Interviewer: The target is a peptidase A2 domain-containing protein from Eubacteriales, with this sequence: MNGYRAGKKYTTHFSAFRRRSNSGRDGSNLVIIIPIRSSRHLVETYIQIYDAQRQATAYVALDTGAVFTVITPALARQIGLKDSLGALPVVSATGSQQANRYRVGCIQPGSEKITNLEVVVLNLPVQLKLDGLLGLNFLSRFITTFDYSAMEVRLQRLT

The starting minibinder is: SEMFIFLNLLNPVDAEITVTVFEDDDGDVTADVTYDGRTIRVPPDDIQVDRRGDVTVVTVTVRLP

A model of the two together, with the target as the first chain:
Amino acid sequence: MNGYRAGKKYTTHFSAFRRRSNSGRDGSNLVIIIPIRSSRHLVETYIQIYDAQRQATAYVALDTGAVFTVITPALARQIGLKDSLGALPVVSATGSQQANRYRVGCIQPGSEKITNLEVVVLNLPVQLKLDGLLGLNFLSRFITTFDYSAMEVRLQRLT
Amino acid sequence: SEMFIFLNLLNPVDAEITVTVFEDDDGDVTADVTYDGRTIRVPPDDIQVDRRGDVTVVTVTVRLP
Repeated sequence: MNGYRAGKKYTTHFSAFRRRSNSGRDGSNLVIIIPIRSSRHLVETYIQIYDAQRQATAYVALDTGAVFTVITPALARQIGLKDSLGALPVVSATGSQQANRYRVGCIQPGSEKITNLEVVVLNLPVQLKLDGLLGLNFLSRFITTFDYSAMEVRLQRLT
Repeated sequence: SEMFIFLNLLNPVDAEITVTVFEDDDGDVTADVTYDGRTIRVPPDDIQVDRRGDVTVVTVTVRLP
């Protein structure tokens, strides 16, 4: 009787660590845990992304090879990005290309908010089925542990 | 369908936290938070559901005692 439930059940585990800032505010940093899936080539997750009054859920991968975070033009339109901050070269293994950059009000993997993050808007190969890449300007906010024994990546906010 | 669960933790704590989300056949979503051997039902106003085609993103906001 007590074991009967109609519908579906989903379970996720979180590790929270108390954070104390020099500004006197206490809080907790959540460790962001992203499963490493053997069927995927990249470390991929959903994030929330906000600008002004518009919010989207985006599917992204971690990319230590990218200086800037990348989002697709479709995602940029969905959150209503306006007013380019100018173009800059985006360097990859195959060379450099110019891309317009924008400031996004908030990118949120779980409870950790990264505000006013600069992104570049570029198309990604459709085969990736990704809305963006989280580059070094995002990743530098975290201690990142690639744990292939536990098959997970852990992001712990530095501050 | 696929579900992603985000946790928005409001208070400072060192804890291992498990979030369990239930979706019934009508699409109604409830959630429990388990920590330190205790389970708390999350109030409906503290659950945000974002349906994105074949994926559902659930954000649970909690303050642990």

Designer: All structures here, and all gains, losses and ties, are computed estimates rather than measurements.

Interviewer: What does V13P+V21I do? The binder's loop residue Val13 makes backbone hydrogen bonds to target Arg18 and Ser28, and Val21, in strand 2, pairs with the backbone of target Tyr10.

Designer: This mutant is a poorer predicted binder than the starting design, our reference, and has no reliable docked position. Proline lacks a backbone NH, which might disrupt the loop's hydrogen bonding, but the substitutions cannot be judged separately.

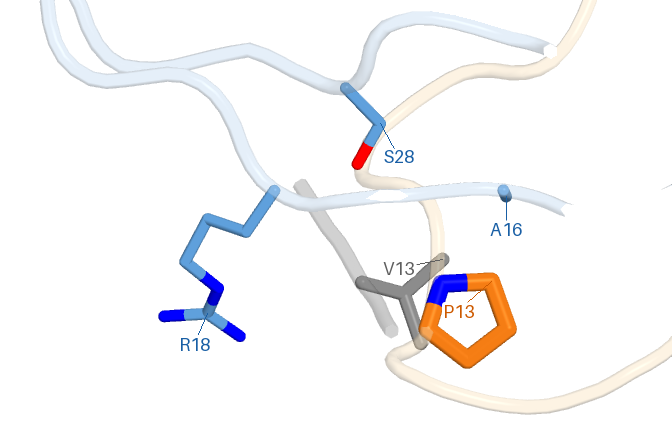
V13P near target Ala16, Arg18 and Ser28, with the old side chain gray, the new one orange and target residues blue. Here and below, any dashes link polar atoms that lie close in one sampled model; the text follows the consensus of the predictions, so the two can differ.

Interviewer: How about F4I? Phe4, in binder strand 1, rests against target Tyr46.

Designer: It is expected to be a weaker binder, and its placement is uncertain. Isoleucine may be a poor replacement for a broad ring beside a tyrosine.

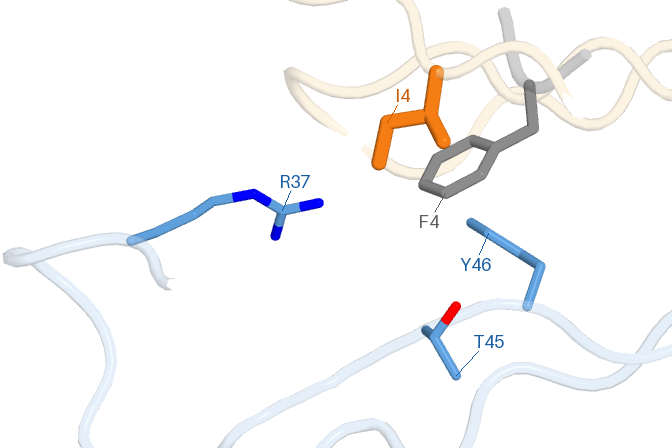
F4I with target Arg37, Thr45 and Tyr46.

Interviewer: Next door, the binder's Met3 lies against target Tyr10. What happens with M3K?

Designer: We get a poorer predicted binder with no dependable binding geometry. A charged tip might suit that aromatic contact less well than methionine does.

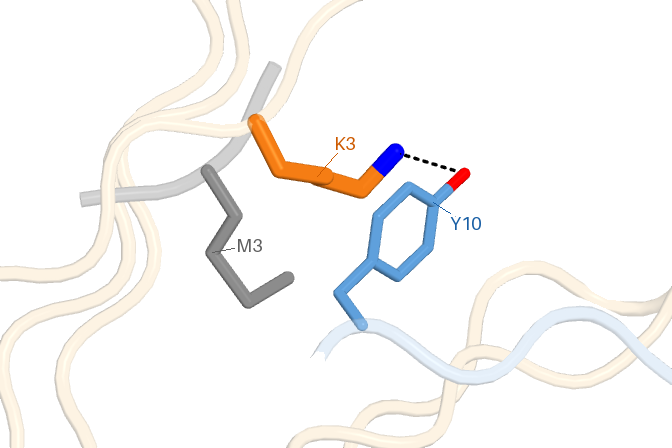
M3K beside target Tyr10.

Interviewer: A15M changes a binder loop residue whose backbone bonds to that of target Ala16.

Designer: The mutant is expected to be a weaker binder, without a clear docking arrangement. Methionine can make the same backbone bond, so that contact doesn't explain the loss.

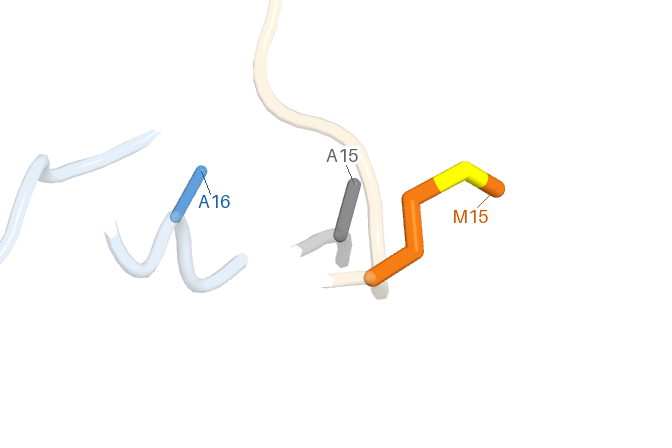
A15M beside target Ala16.

Interviewer: And D25T? Asp25, in a binder loop, only grazes target Ala6 and Gly7.

Designer: That is also a poorer predicted binder. Its position on the target is unresolved, and such faint original contacts offer no explanation.

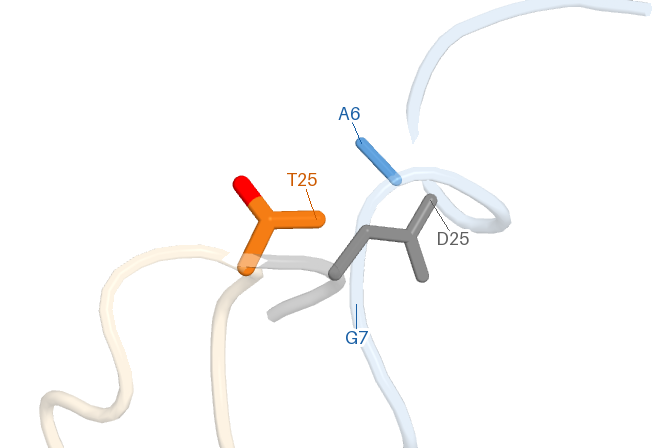
D25T with target Ala6 and Gly7.

Interviewer: Consider E16K+V57F. The binder's loop residue Glu16 hydrogen-bonds to target His13 and Ser15, while Val57, in strand 6, meets target Thr57.

Designer: Together they give what is expected to be a weaker binder, with no trustworthy placement. Reversing the charge could upset the hydrogen bonds, or the ring could crowd its surroundings.

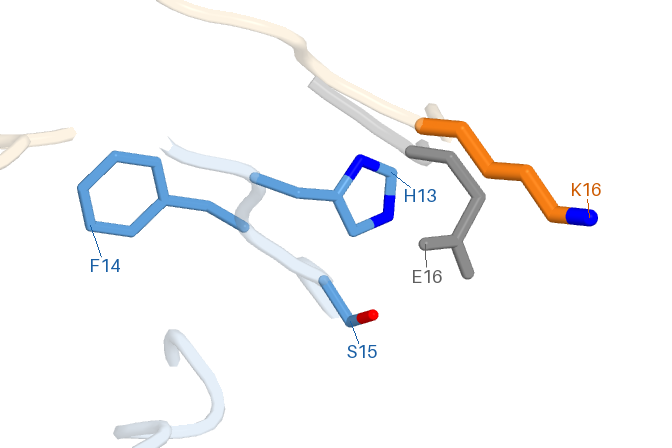
E16K with target His13, Phe14 and Ser15.

Interviewer: What about L9I+F22W? Leu9, in binder strand 1, brushes target Ala16, Ser28 and Ser111, and Phe22, in strand 2, leans on target Lys9.

Designer: The pair makes a poorer predicted binder that doesn't settle convincingly on the target. Both substitutions stay hydrophobic, so shape may matter, though neither can be singled out.

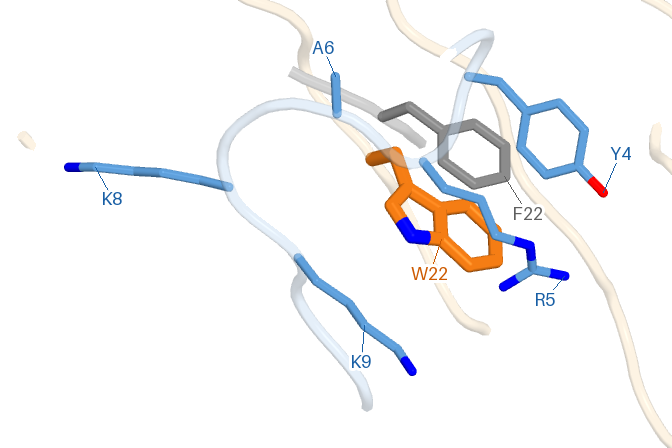
F22W with target residues including Arg5, Lys8 and Lys9.

Interviewer: L7M alters binder strand 1, where Leu7 contacts target Phe14 and Leu30 and makes a backbone bond with target Ser111.

Designer: It is expected to be a weaker binder, again with doubtful placement. Flexible methionine may fill that hydrophobic space less snugly than branched leucine.

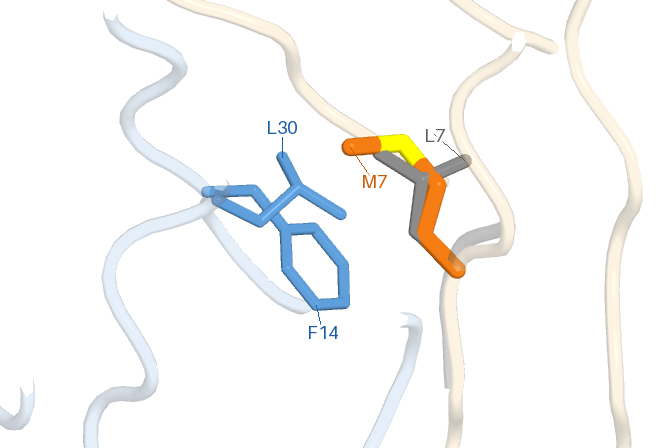
L7M with target Phe14 and Leu30.

Interviewer: Back at the binder's Met3, against target Tyr10, how does M3F fare?

Designer: It is a poorer predicted binder with no reliable geometry. Since both lysine and phenylalanine lose ground, the site may prefer a side chain that is nonpolar and also slender.

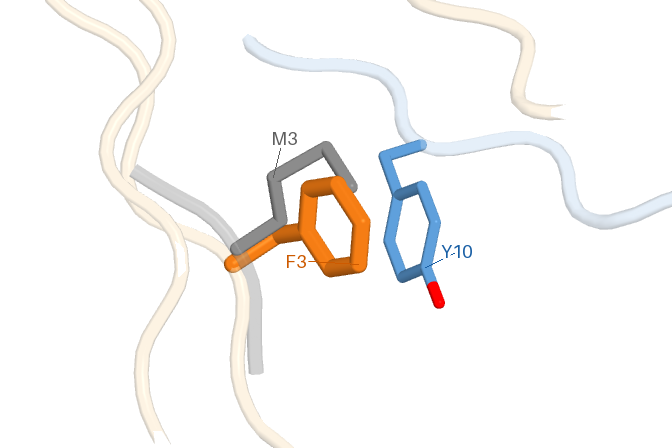
M3F beside target Tyr10.

Interviewer: Take F6I+I17L. Phe6, in binder strand 1, contacts target Tyr46, Ile47, Gln48 and Gly110. Ile17, in strand 2, pairs with the backbone of target Phe14.

Designer: This is expected to be a much stronger binder, and it becomes the reference. Ile6 only skims the target, around Ile32 to Ile34, Thr45, Tyr46 and Gly110. Leu17 keeps the Phe14 pairing, adds a backbone hydrogen bond to target His13 and touches target Ala16. The binder's Phe4 gains target Ile34 and Pro35, and its Ser1 bonds to target Lys8, although its Asp14 no longer rests on target Arg18. Removing the ring may let strand 1 seat differently, but either substitution could be responsible.

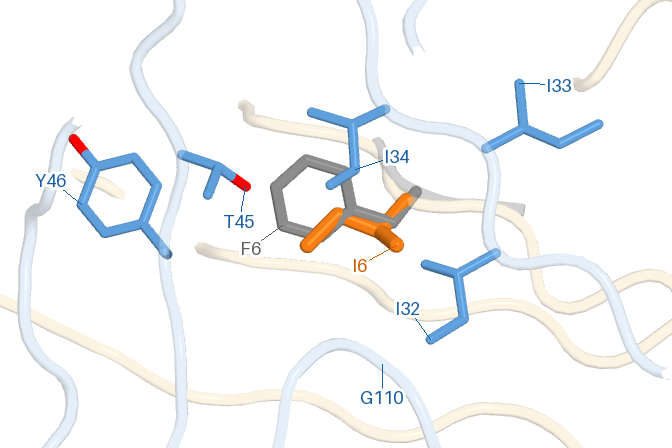
F6I with target Ile32, Ile33, Ile34, Thr45, Tyr46 and Gly110.

Interviewer: In that reference, Asp50 of binder strand 5 hydrogen-bonds to target Gln48 and contacts both it and target Thr57. What does D50F do?

Designer: It gives a better predicted binder, so the reference now carries F6I+I17L+D50F. Phe50 gives up the hydrogen bond but lies against both residues. A ring probably covers this uncharged patch without the cost of partly burying a carboxylate. Elsewhere, binder Asn8 gains a hydrogen bond to target Ser111, while binder Ser1 and Glu16 lose theirs to target Lys8 and Ser15.

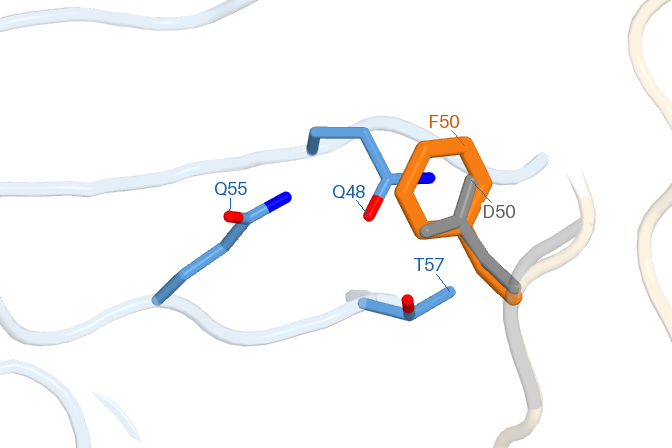
D50F with target Gln48, Gln55 and Thr57.

Interviewer: The binder's Leu7 now sits against target Phe14 and Ile33, pairing with the Ile33 backbone. How does L7E compare?

Designer: The mutant is expected to be a weaker binder. Glu7 retains Ile33 but loses Phe14. Binder Ile5 also leaves Phe14, and binder Phe4 leaves target Ile34. Charge seems ill suited to this hydrophobic cluster, and the earlier methionine result suggests that shape counts too.

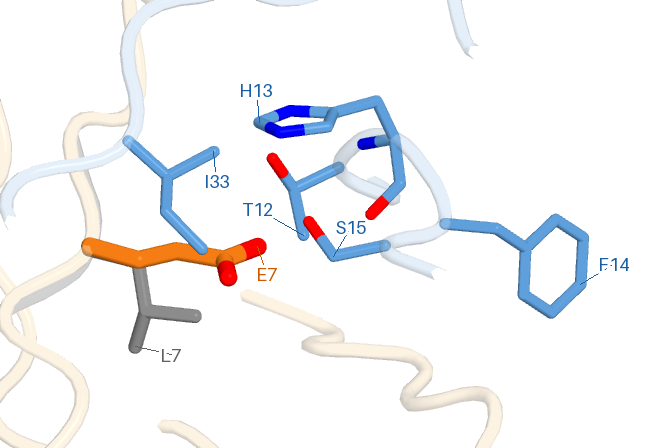
L7E with target residues including Thr12, Phe14 and Ile33.

Interviewer: And L10K, in a binder loop where Leu10 rests on target Leu30?

Designer: Predicted binding is about the same, so the reference stays. Lys10 just brushes target Asn29 and Leu30, while binder Asn11 gains a backbone bond to Asn29 and binder Glu16 bonds to target Ser15 again. The leucine contact may be dispensable, or those gains may offset it.

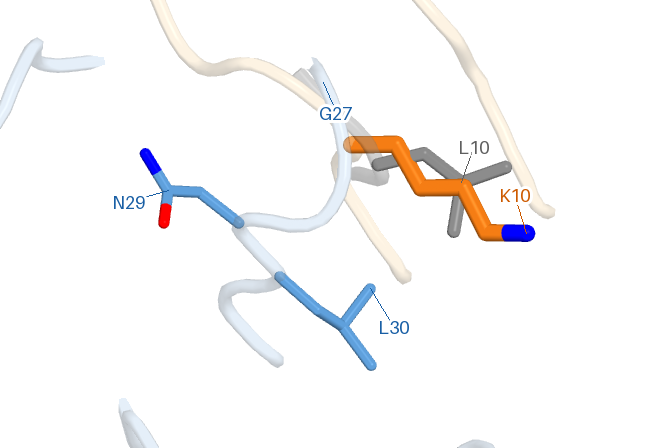
L10K with target Gly27, Asn29 and Leu30.

Interviewer: What of I5T+F22Y? Ile5, in binder strand 1, touches target Thr12 and Phe14, and binder Phe22 lies along target Lys9.

Designer: That is a far poorer predicted binder. Thr5 has no lasting contact with the target, whereas Tyr22 stays against Lys9. Binder Pro12 also loses target Val31, and binder Arg52 loses target Ala58 and Tyr59. The interface seems to loosen widely, but this mutant alone cannot show which substitution causes that.

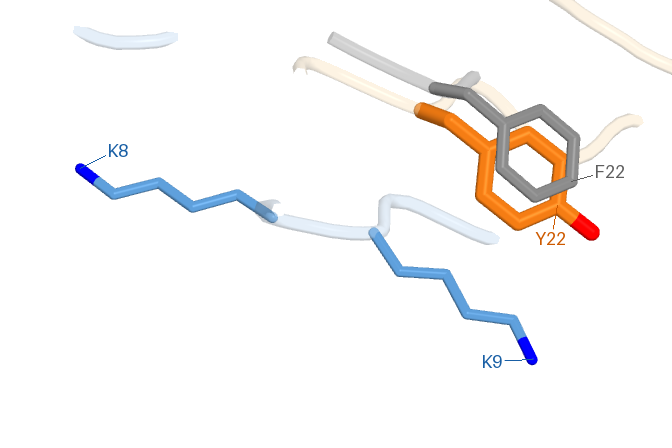
F22Y with target Lys8 and Lys9.

Interviewer: In T18V+D25E, Thr18 of binder strand 2 starts with a hydrogen bond to target His13, and the binder's loop residue Asp25 with a salt bridge to target Arg5.

Designer: It is expected to bind about as well as the reference, and isn't kept. Val18 rests against His13, and Glu25 touches target Ala6 instead of Arg5. Neither polar interaction looks essential, though opposing effects could cancel.

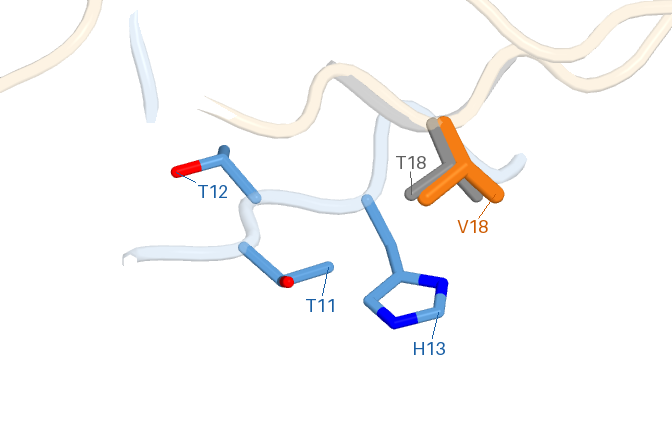
T18V with target Thr11, Thr12 and His13.

Interviewer: R51D+R52H lies in binder strand 5. Arg51 hardly reaches target Thr57, while Arg52 spreads across target Tyr46, Thr57, Ala58 and Tyr59 and forms a salt bridge with target Asp131.

Designer: The prediction is essentially unchanged, and so is the reference. Asp51 remains peripheral. His52 covers the same residues and hydrogen-bonds to Asp131, suggesting that coverage plus a polar partner can stand in for the salt bridge.

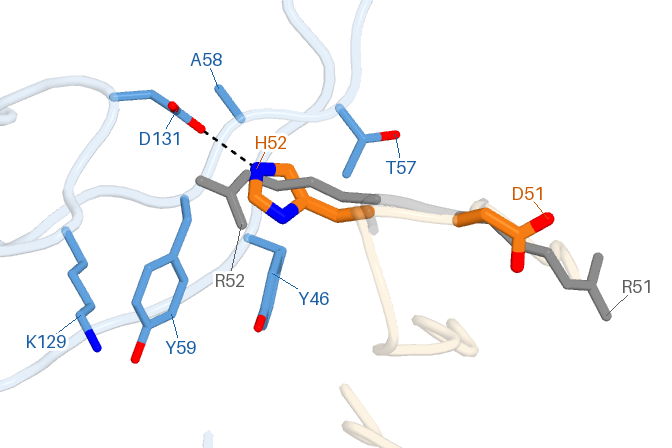
R51D+R52H with target residues including Tyr46, Thr57, Ala58, Tyr59 and Asp131.

Interviewer: What does I5T do alone, given binder Ile5's contacts with target Thr12 and Phe14?

Designer: It is a comparable predicted binder and isn't carried forward. Thr5 loses Thr12 but keeps Phe14, perhaps through its methyl group, and binder Asn11 gains a backbone bond to target Asn29. The large loss with I5T+F22Y therefore probably comes from Tyr22 or from the combination.

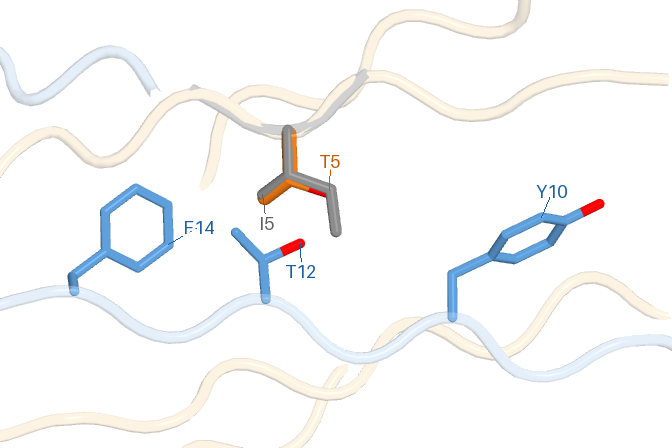
I5T with target Tyr10, Thr12 and Phe14.

Interviewer: And L9G? Leu9, in binder strand 1, now lies against target Phe17 and pairs with the backbone of target Val31.

Designer: It is expected to be a weaker binder. Gly9 preserves the backbone pairing but has no side chain to meet Phe17. The missing hydrophobic contact likely matters, and glycine may also make the strand floppier.

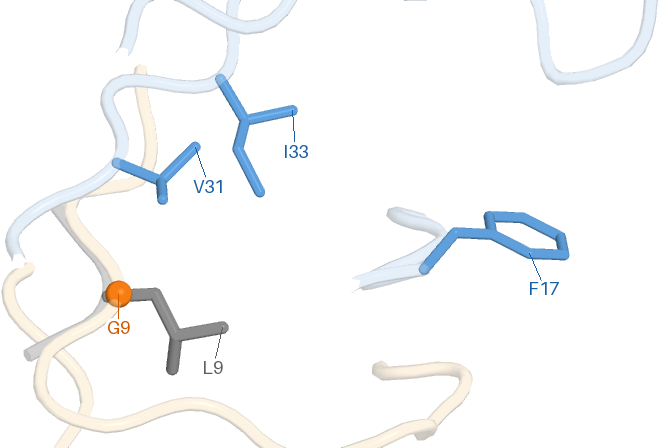
L9G with target Phe17, Val31 and Ile33.

Interviewer: Which design comes out best overall?

Designer: The one with F6I+I17L+D50F, a far better predicted binder than the start, with a confidently modelled interface. Its sequence is: SEMFIILNLLNPVDAELTVTVFEDDDGDVTADVTYDGRTIRVPPDDIQVFRRGDVTVVTVTVRLP

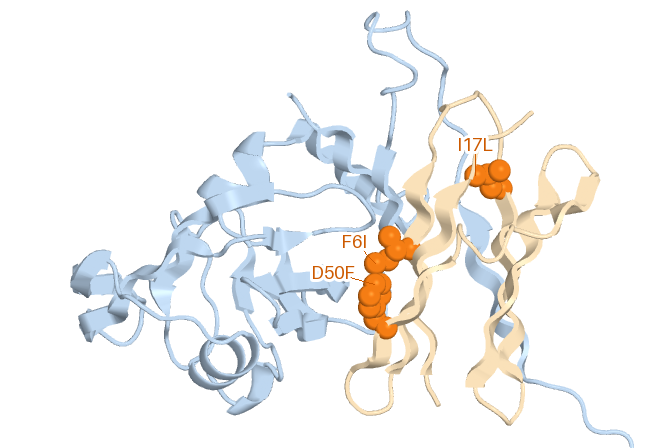
The final complex, with the target pale blue, the binder pale orange and the side chains changed from the start as orange spheres.

Interviewer: So what does this target want from a binder?

Designer: The predictions favor backbone pairing along two binder strands. Binder residues 15 to 23 run beside target Lys8 to Ala16, while Leu7 and Leu9 pair with target Ile33 and Val31.

They also favor hydrophobic side chains on strand 1: methionine at 3 against target Tyr10, an aromatic ring at 4 by target Ile34, Pro35 and Tyr46, leucine at 7 by target Phe14 and Ile33, and leucine at 9 against target Phe17. Ile6 and Leu17 are favored as a pair. Binder position 50 prefers phenylalanine to aspartate over target Gln48 and Thr57, and position 52 accepts arginine or histidine reaching target Asp131.

Binder positions 5, 10, 18, 25 and 51 tolerate some changes in the improved design, although D25T fared poorly in the starting one. The predictions argue against charge at 3 or 7 and against removing the side chain at 9. Phenylalanine is the safest choice at 22, though its replacements appear only alongside other substitutions.